Target: DUF5678 domain-containing protein from Chloroflexota: MAKPAAQKKTIVEPDLTPYAGRWVAIVRGAITGVGASEQDARLASKYQRPKEEPSVVFVPEELSKRE

Starting antibody Fv, with heavy (HC) and light (LC) chains each numbered sequentially: VH: EVQLVQSGAELKKPGESLKISCKASGYDFTKRSIVWVRQMPGEGLEWMGSIYPKNSKTRYSLSFEGRVTFSVDKSTTTAYLQWSSLKVSDSAIYYCARNVVLSRYLVYFDPWGQGTLVTVSS VL: DIVMTQSPSSLSASVGDRVTITCRASQSIHQLLNWYQQKPGKAPKVLIYAANILLSGIPSRFSGSGSGSHFTLTISSLQPEDFATYYCQETSDSPPVTFGQGTKVEIK

A model of the two together, with the target as the first chain:
């Protein structure tokens, strides 16, 4: 008898905590570049994986009272 | 593999109490919050709140504060959602999910339980 | 409070179509937006976090873009298994989090 399927997860995404305040480039769940700007992270990723387009995200720090 | 398994569907009358469960496995239950999400028939997703199992700290959406209670049992790695007095308007599907934290604000819900259908009718 | 508004509320499309769904936030949320897929009778499933990062195991026909207050989810070539309701979720206000109202993608 088939029971209702609960979701199962075995793949983990990378911990981004070490990169707070920096830009991180990611290709297929792997960190491929880190930089002080979006462009720096993207270029680092392109150097390592020249044929792949990374997704680039700023890793937030604690927001200030006015941010 | 990480999995959340919820208790079965419930058919209740207004005024009755109810406690539904969400059994977690495959990860350290004390290190991630469990969130509860309501989905009323034919409608979208509503965040109800969360509980952090390590210290049982809860946060409730304003819409649900005073209406429901979250709890956990660390020895069975189970989270609970309960009502002291159900209303017909509580009829919905209730999901639990694990709050994944990759860094501050970079968070998402994964995995989700299969949902518990709660029907409250006179 | 941040209000998340999705458009369209529903759409009809054929297998192979390019589908674009939008999500707007009432204030800037930077890149702090997720996309979920929910098939009938099933729990939601996260597709994308941080506006444009595809979760491992999600097909590459899904992509996300946007920053600030305007975001899109694109399915480059719609497949039969992609007929579902899609939800955006902001994470900038920790907690509570806010979901958009959903966009239902139906078979034409």
């Amino acid at each position: 008898m088939a029971k209702p399927a609960a979701q199962k997860k075995t793949i983990v995404e990378p911990d981004l905590t070490p990169y707070a305040g920096r830009w991180v480039a990611i290709v297929r769940g792997a960190i491929t570049g880190v930089g002080a700007s979006e462009q720096d992270a993207r270029l680092a990723s392109k150097y390592q994986r020249p044929k792949e387009e990374p997704s680039v995200v700023f890793v937030p720090e604690e927001l200030s009272k006015r941010e | 593999e990480v999995q959340l398994v919820q208790s079965g569907a419930e058919l209740k009358k207004p005024g009755e109490s109810l406690k539904i469960s969400c059994k977690a496995s495959g990860y350290d239950f004390t290190k991630r919050s469990i969130v509860w999400v309501r989905q009323m028939p034919g409608e979208g997703l509503e965040w109800m709140g969360s509980i952090y199992p390590k210290n049982s700290k809860t946060r409730y959406s304003l819409s649900f504060e005073g209406r429901v209670t979250f709890s956990v049992d660390k020895s069975t790695t189970t989270a609970y959602l309960q009502w002291s007095s159900l209303k017909v308007s509580d009829s919905a599907i209730y999901y639990c999910a694990r709050n994944v934290v990759l860094s501050r604000y970079l968070v998402y819900f994964d995995p989700w339980g299969q949902g518990t259908l709660v029907t409250v009718s006179s | 409070d941040i209000v998340m508004t999705q458009s369209p509320s529903s759409l009809s499309a054929s297998v192979g179509d390019r589908v674009t769904i939008t999500c707007r936030a009432s204030q800037s949320i930077h890149q702090l937006l997720n996309w979920y897929q929910q098939k009938p009778g099933k729990a939601p499933k996260v597709l994308i976090y941080a506006a444009n990062i595809l979760l491992s195991g999600i097909p590459s026909r899904f992509s996300g873009s946007g920053s600030g207050s305007h975001f899109t989810l694109t399915i480059s070539s719609l497949q039969p298994e992609d007929f579902a309701t899609y939800y955006c979720q902001e994470t900038s206000d920790s907690p509570p989090v806010t979901f958009g109202q959903g966009t239902k993608v139906e078979i034409k």

All structures and binding outcomes here are computed predictions, not assay results.

## Mutant 1

Q: Assume HC Leu102Tyr/Tyr105Ser/Leu106Tyr is introduced into the starting design, the first parent. Is binding predicted to drop?

A: Yes, it is predicted to drop. In CDR-H3, Leu102 lies against target Glu13 and Leu16, Tyr105 against target Pro60 and Leu63, and Leu106 against target Val57, Val59 and Pro60. The mutant cannot be placed reliably. Tyrosines may crowd these sites while serine offers little nonpolar surface, but the effects are inseparable.

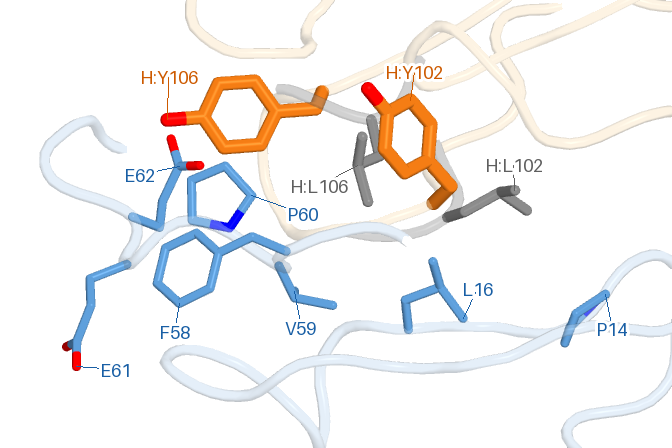
HC Leu102Tyr/Leu106Tyr near target Leu16, Val59 and Pro60, with old side chains gray, new ones orange and target residues blue. Only one of the repeated predictions is pictured each time, with dashes for its possible hydrogen bonds; only those that persist from model to model count as bonds in the text.

## Mutant 2

Q: Does HC Arg104His/HC Pro111Phe/LC Gln31Val disrupt association with the target?

A: Yes, severe disruption is predicted. In the parent, HC Arg104 touches target Glu62, HC Pro111 meets target Gln7 and Lys9, and LC Gln31 hydrogen-bonds to the backbone of target Val56 and Phe58. No dependable pose emerges. Valine's side chain cannot form such bonds, one possible cause among several.

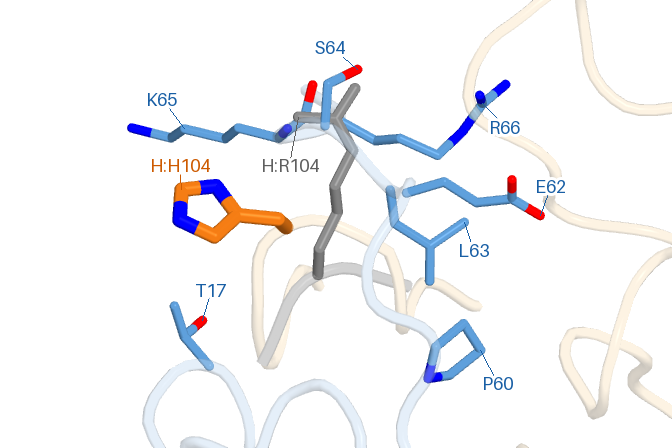
HC Arg104His near target Glu62 and Leu63.

## Mutant 3

Q: Would HC Leu106Ile/LC Ser92Phe outcompete the parent for the target?

A: Yes, it is predicted to, and it becomes the parent. HC Ile106 keeps target Val59 and Pro60 while trading Val57 for Leu16. In CDR-L3, Phe92 reaches target Leu63 and Lys65, where serine had no lasting contact. LC Tyr49 also gains a hydrogen bond to target Glu13, while HC Arg104 packs less against target Glu62. Either change could help through better nonpolar fit.

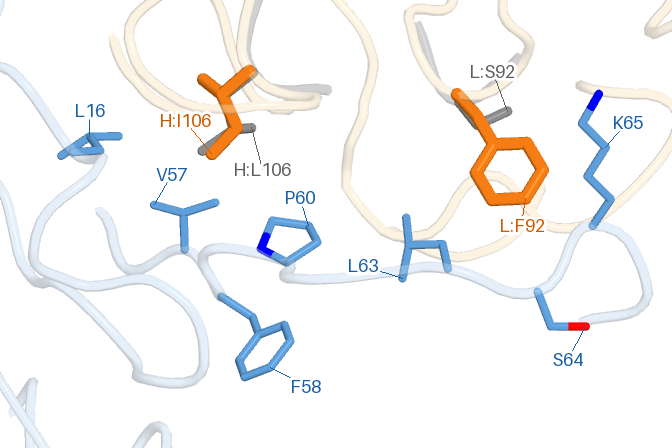
HC Leu106Ile/LC Ser92Phe near target Leu16, Pro60, Leu63 and Lys65.

## Mutant 4

Q: Can you tell me whether HC Arg104Gln/Tyr105Phe damages the interface?

A: Yes, predicted binding suffers greatly. The parent's Arg104 forms a salt bridge with target Glu62, whereas neutral glutamine only grazes target Glu61. Phe105 still covers target Pro60 and Leu63 and adds Glu62 and Lys65, but loses tyrosine's hydrogen bond to the Leu63 backbone. The added packing apparently cannot repay the polar losses.

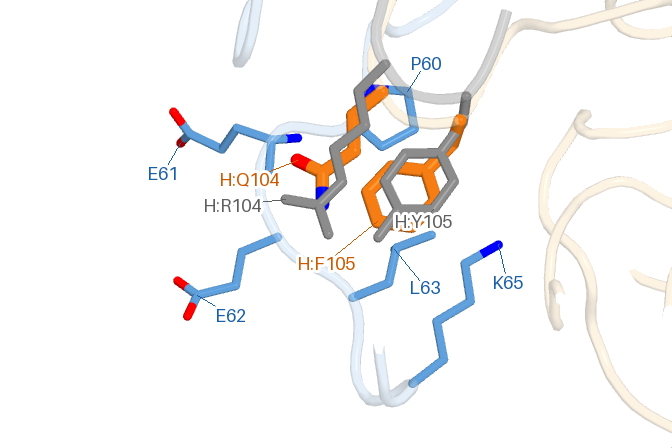
HC Arg104Gln/Tyr105Phe beside target Pro60, Glu61, Glu62 and Leu63.

## Mutant 5

Q: How does HC Ile106Val/LC Gln27Asp/LC Ser28Gly affect recognition of the target?

A: Recognition is predicted to suffer. Valine, a carbon shorter than isoleucine, only brushes target Leu16 and Pro60, probably underfilling the site. In CDR-L1, Asp27 loses glutamine's hydrogen bond to the target Lys65 backbone, and position 28 has no stable contact either way. HC Tyr105 also loses its bond to target Leu63.

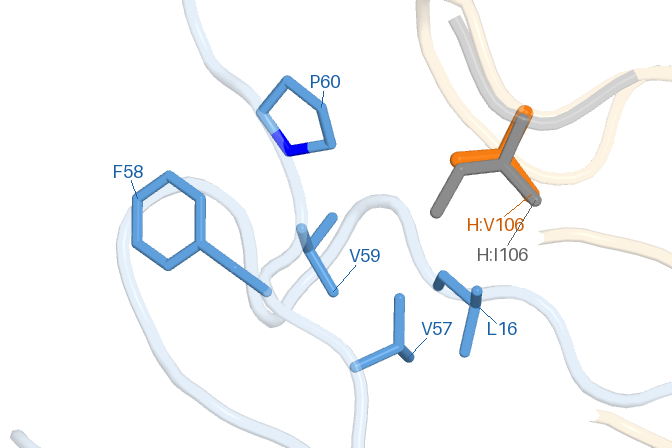
HC Ile106Val near target Leu16, Val59 and Pro60.

## Mutant 6

Q: Assume HC Tyr105Leu is introduced. Is binding predicted to drop?

A: No, it is predicted to rise, and this mutant becomes the parent. Leucine gives up tyrosine's packing and hydrogen bond at target Leu63 and only skims target Pro60, and some neighboring contacts fade too. However, HC Ser103 now meets target Thr17, and HC Arg104 lies along target Glu62 and hydrogen-bonds to the Glu61 backbone. A smaller nonpolar side chain may let the whole loop settle better.

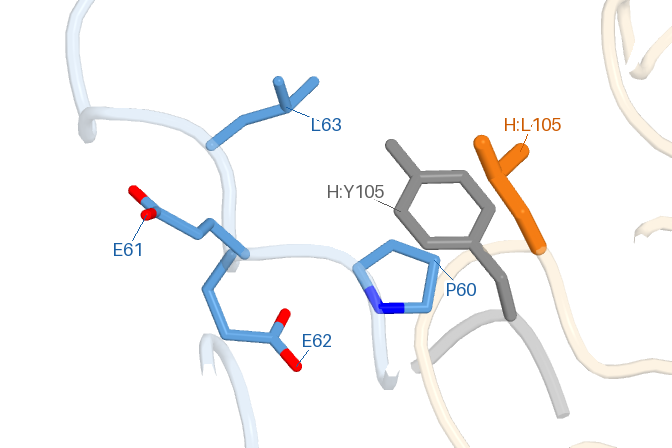
HC Tyr105Leu beside target Pro60, Glu62 and Leu63.

## Mutant 7

Q: Does HC Lys54Gly disrupt association with the target?

A: No, predicted association is essentially unaffected, and the parent stays. Neither lysine nor glycine at this CDR-H2 position holds a contact with the target, which probably explains why removing a charged side chain matters so little.

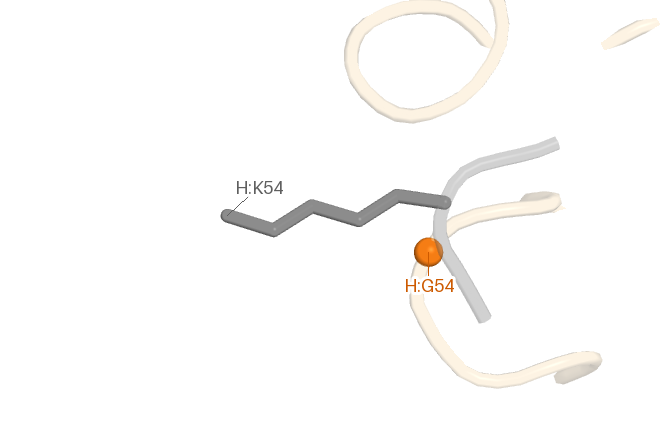
HC Lys54Gly, with no target residue close enough to draw.

## Mutant 8

Q: Would LC Leu54Phe outcompete the parent?

A: No, it is predicted to lose. Both side chains at this CDR-L2 position make only glancing contact with target Glu13, and LC Tyr49 even gains a hydrogen bond to that glutamate. The contacts do not explain the decline.

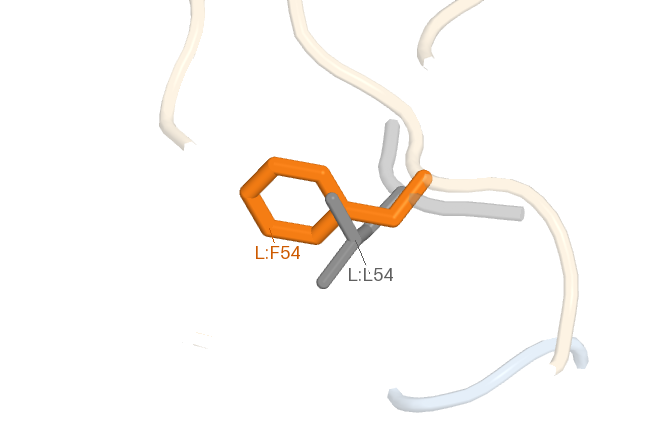
LC Leu54Phe, with no target residue near enough to show.

## Mutant 9

Q: Can you tell me whether HC Pro111Thr/LC Asp93Ser/LC Pro96Ser damages the interface?

A: No, predicted binding benefits, and this becomes the parent. HC Thr111 loses proline's contact with target Gln7, and the CDR-L3 positions have no steady partner before or after. Elsewhere, HC Val2 gains target Thr10, and HC Arg32 and Val100 close on target Ile11, though LC Ser56 loses a hydrogen bond to target Glu13. Replacing rigid prolines may let the loops adjust, but no single change can be credited.

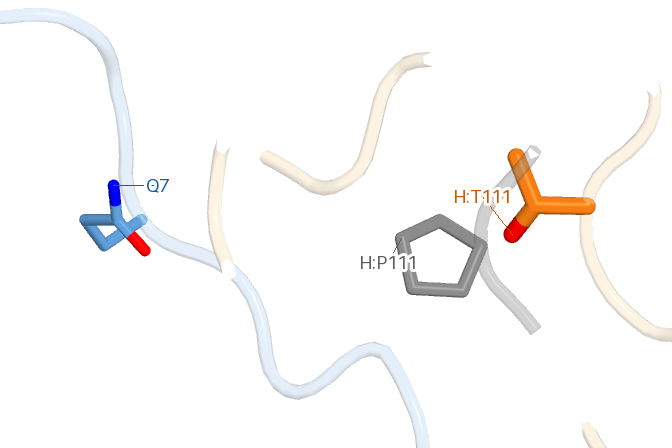
HC Pro111Thr near target Gln7.

## Mutant 10

Q: Could you explain how HC Leu102Gly/Arg104Ser affects recognition?

A: Predicted recognition suffers badly. Leu102 rests against target Glu13 and Leu16 and pairs its backbone with Leu16 and Thr17, while Arg104 engages target Glu61, Glu62 and Leu63. The mutant's placement is uncertain. Glycine removes packing and may loosen the paired backbone, and serine lacks arginine's reach and charge.

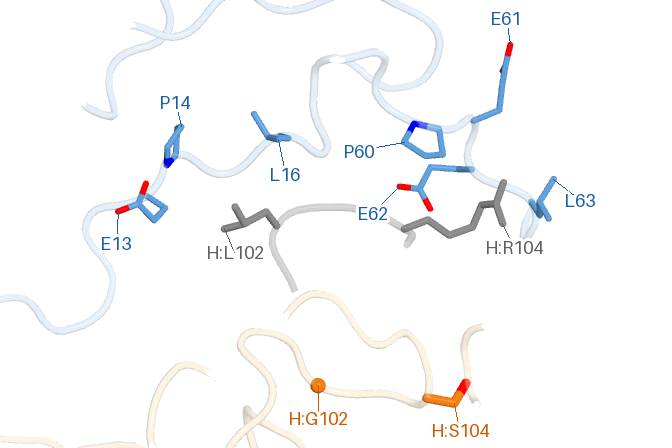
HC Leu102Gly/Arg104Ser overlaid on the parent's pose, near target Glu13, Leu16 and Glu62.

## Mutant 11

Q: Assume LC Asn52Phe is introduced. Is binding predicted to drop?

A: Yes, a steep drop is predicted. Asn52 in CDR-L2 sits against Ser55 on a target strand and hydrogen-bonds to it through its own backbone. With phenylalanine, no trustworthy pose is found. The backbone could in principle still bond, so the bulky ring probably prevents this close approach.

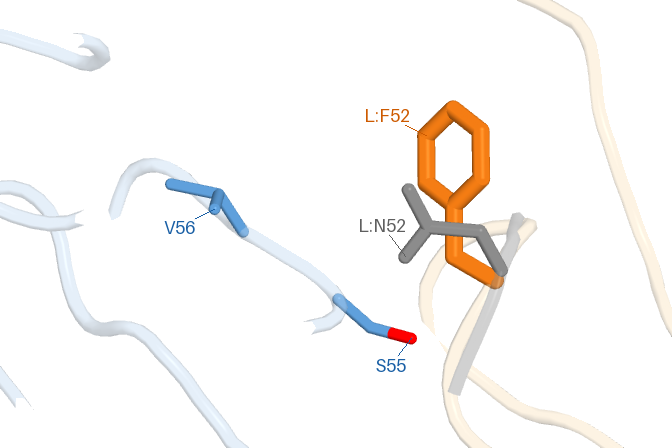
LC Asn52Phe beside target Ser55 and Val56.

## Mutant 12

Q: Does HC Arg104Ser/Asp110Arg disrupt association with the target?

A: Yes, heavy disruption is predicted. Ser104 still touches target Glu62 but loses Leu63 and the hydrogen bond to the Glu61 backbone. At the base of CDR-H3, Asp110 grazes target Thr10 and Ile11, whereas arginine grazes Glu13. HC Val2, Arg32 and Val100 release Thr10 and Ile11, although LC Ser56 regains contact with Ile11 and a bond to Glu13. Shortening position 104 and reversing the charge at 110 could both contribute.

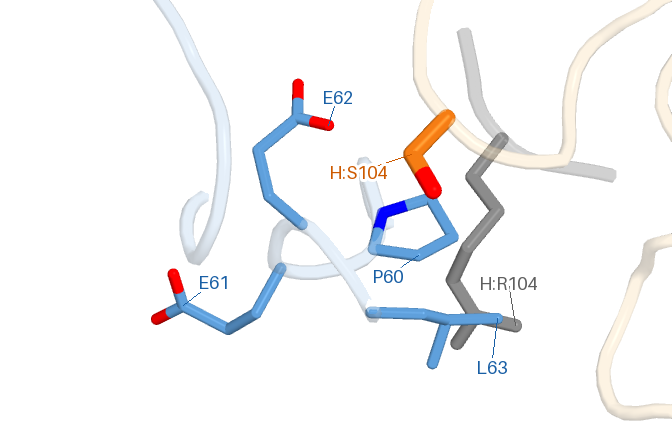
HC Arg104Ser beside target Glu61, Glu62 and Leu63.

## Mutant 13

Q: Would HC Arg98Met/LC Gln31Trp/LC Tyr49Trp outcompete the parent?

A: No, it is predicted to lose by a wide margin. HC Arg98 lightly touches target Thr10 and Ile11, LC Gln31 bonds to the backbone of target Val56 and Phe58, and framework LC Tyr49 leans on target Glu13. The mutant has no well-defined pose. The tryptophans may be too large, and Trp31 lacks glutamine's amide, which both donates and accepts hydrogen bonds.

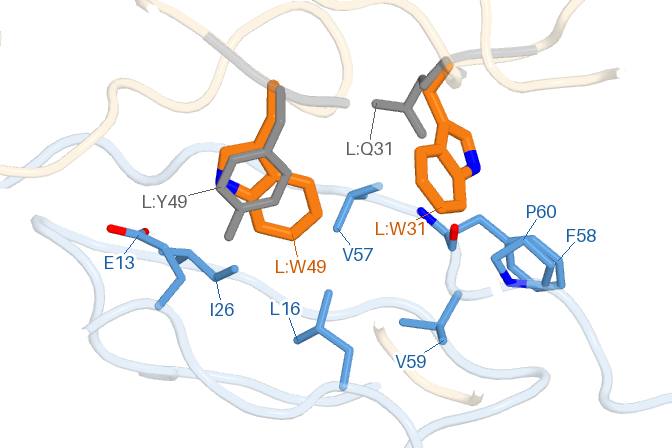
LC Gln31Trp/Tyr49Trp overlaid on the parent's pose, near target Glu13, Val57 and Phe58.

## Mutant 14

Q: Can you tell me whether HC Leu105Tyr/HC Ile106Leu/LC Ser96Gly damages the interface?

A: Yes, predicted binding suffers greatly. The HC changes restore the starting residues: Tyr105 regains its bond to the target Leu63 backbone, and Leu106 trades target Leu16 for Val57 and Val59. LC Gly96, like serine, has no lasting contact. HC Arg104 recovers its salt bridge with target Glu62, yet HC Val2, Arg32 and Val100 lose target Thr10 and Ile11. Local gains may come at the expense of the overall fit.

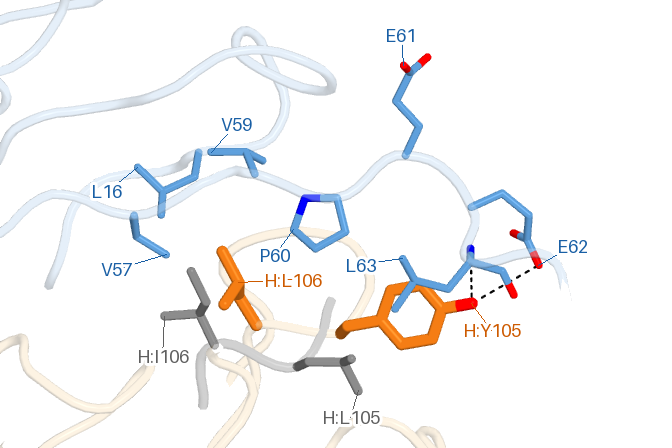
HC Leu105Tyr/Ile106Leu near target Leu16, Val57, Pro60 and Leu63.

## Mutant 15

Q: What does HC Arg32Met/LC Leu55Gly do to recognition?

A: Recognition is predicted to fall sharply. In the parent, Arg32 of CDR-H1 contacts target Ile11, and Leu55 of CDR-L2 contacts target Glu13. The mutant cannot be docked with confidence. Losing the charge of one and the side chain of the other may leave this target loop unsupported from both chains.

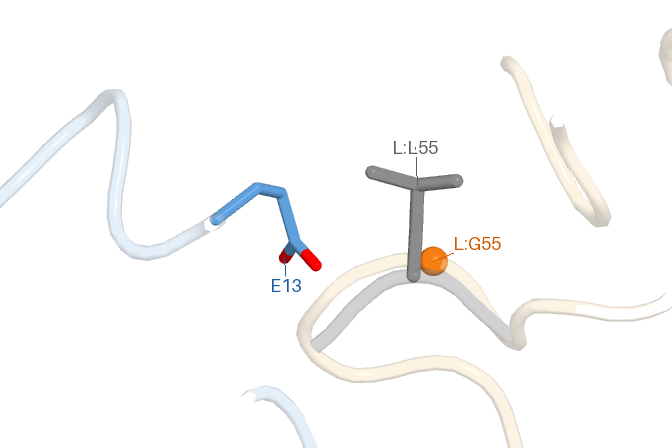
LC Leu55Gly overlaid on the parent's pose, beside target Glu13.

## Mutant 16

Q: Assume HC Leu102Ile/HC Arg104Ser/LC Gln31Asn is introduced. Is binding predicted to drop?

A: Yes, a large drop is predicted, and the pose is unresolved. Isoleucine branches nearer the backbone that HC Leu102 pairs with target Leu16 and Thr17. Asparagine keeps the amide of LC Gln31 but may fall short of target Val56 and Phe58. These conservative changes cannot be judged alone, since serine also removes the long HC Arg104 side chain from beside target Glu62.

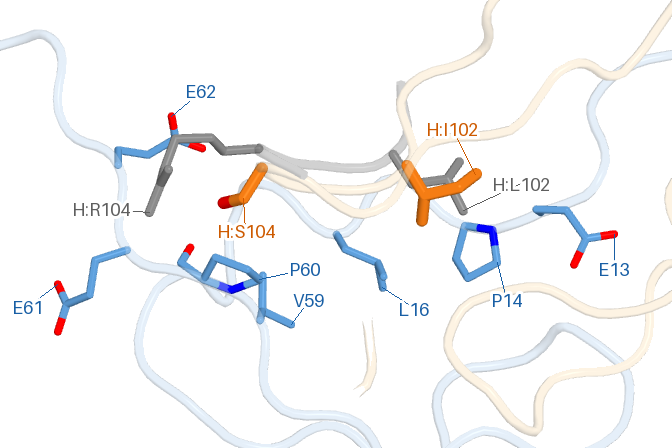
HC Leu102Ile/Arg104Ser overlaid on the parent's pose, near target Leu16, Glu61 and Glu62.

## Mutant 17

Q: Does LC Leu32Ile/Tyr49His disrupt association with the target?

A: Yes, major disruption is predicted. Leu32 in CDR-L1 only brushes target Pro60, while Tyr49 lies against target Glu13. No convincing pose remains. Histidine's smaller ring may cover the glutamate poorly, or isoleucine may reshape the loop beside LC Gln31.

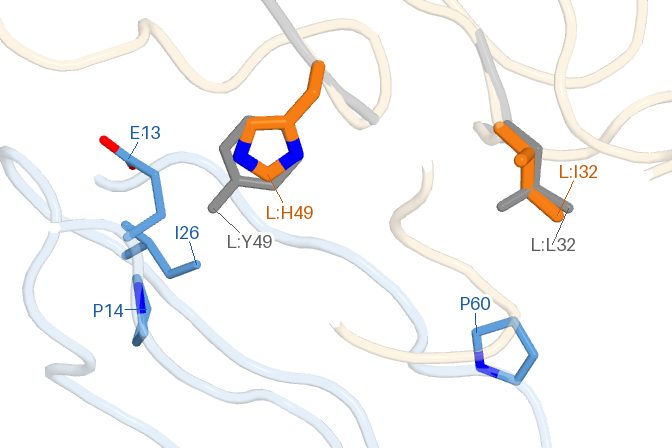
LC Leu32Ile/Tyr49His overlaid on the parent's pose, near target Glu13 and Pro60.

## What the predictions favor

The best design is mutant 9, which carries HC Tyr105Leu/Leu106Ile/Pro111Thr and LC Ser92Phe/Asp93Ser/Pro96Ser. It is predicted to bind far better than the starting design, with a confidently modelled interface.

Final sequence: VH: EVQLVQSGAELKKPGESLKISCKASGYDFTKRSIVWVRQMPGEGLEWMGSIYPKNSKTRYSLSFEGRVTFSVDKSTTTAYLQWSSLKVSDSAIYYCARNVVLSRLIVYFDTWGQGTLVTVSS VL: DIVMTQSPSSLSASVGDRVTITCRASQSIHQLLNWYQQKPGKAPKVLIYAANILLSGIPSRFSGSGSGSHFTLTISSLQPEDFATYYCQETFSSPSVTFGQGTKVEIK

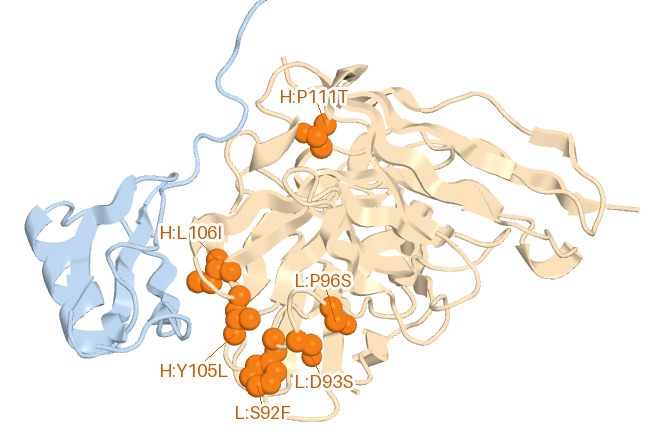
The final complex, with the target pale blue, the binder pale orange and side chains that differ from the start as orange spheres.

The predictions favor a CDR-H3 that bridges the target loops around Leu16 and Pro60. HC Leu102 supplies nonpolar packing and backbone pairing, and HC Arg104 offers a long, positive side chain to target Glu61 and Glu62. Medium-sized aliphatic residues suit HC 105 and 106, with leucine preferred to tyrosine at 105 and isoleucine present at 106 in every improved design.

Along the target strands, the favored arrangement has a glutamine at LC 31 bonding to exposed backbone, a compact asparagine at LC 52 beside target Ser55, and nonpolar LC Ala50 and Ile53 over target Val57. LC Tyr49 and Leu55 flank target Glu13, while HC Val2, Arg32 and Val100 hold target Thr10 and Ile11. LC Phe92 is carried along but has no steady contact in the final model.

The clearest things to avoid are phenylalanine at LC 52 or 54, each predicted to weaken binding alone. Every mutant replacing HC Leu102, HC Arg104, LC Gln31 or LC Tyr49 also fares worse, though always alongside other changes. Overall, the predictions favor side chains that let both chains sit well on the target, even when a larger residue would make more contacts of its own.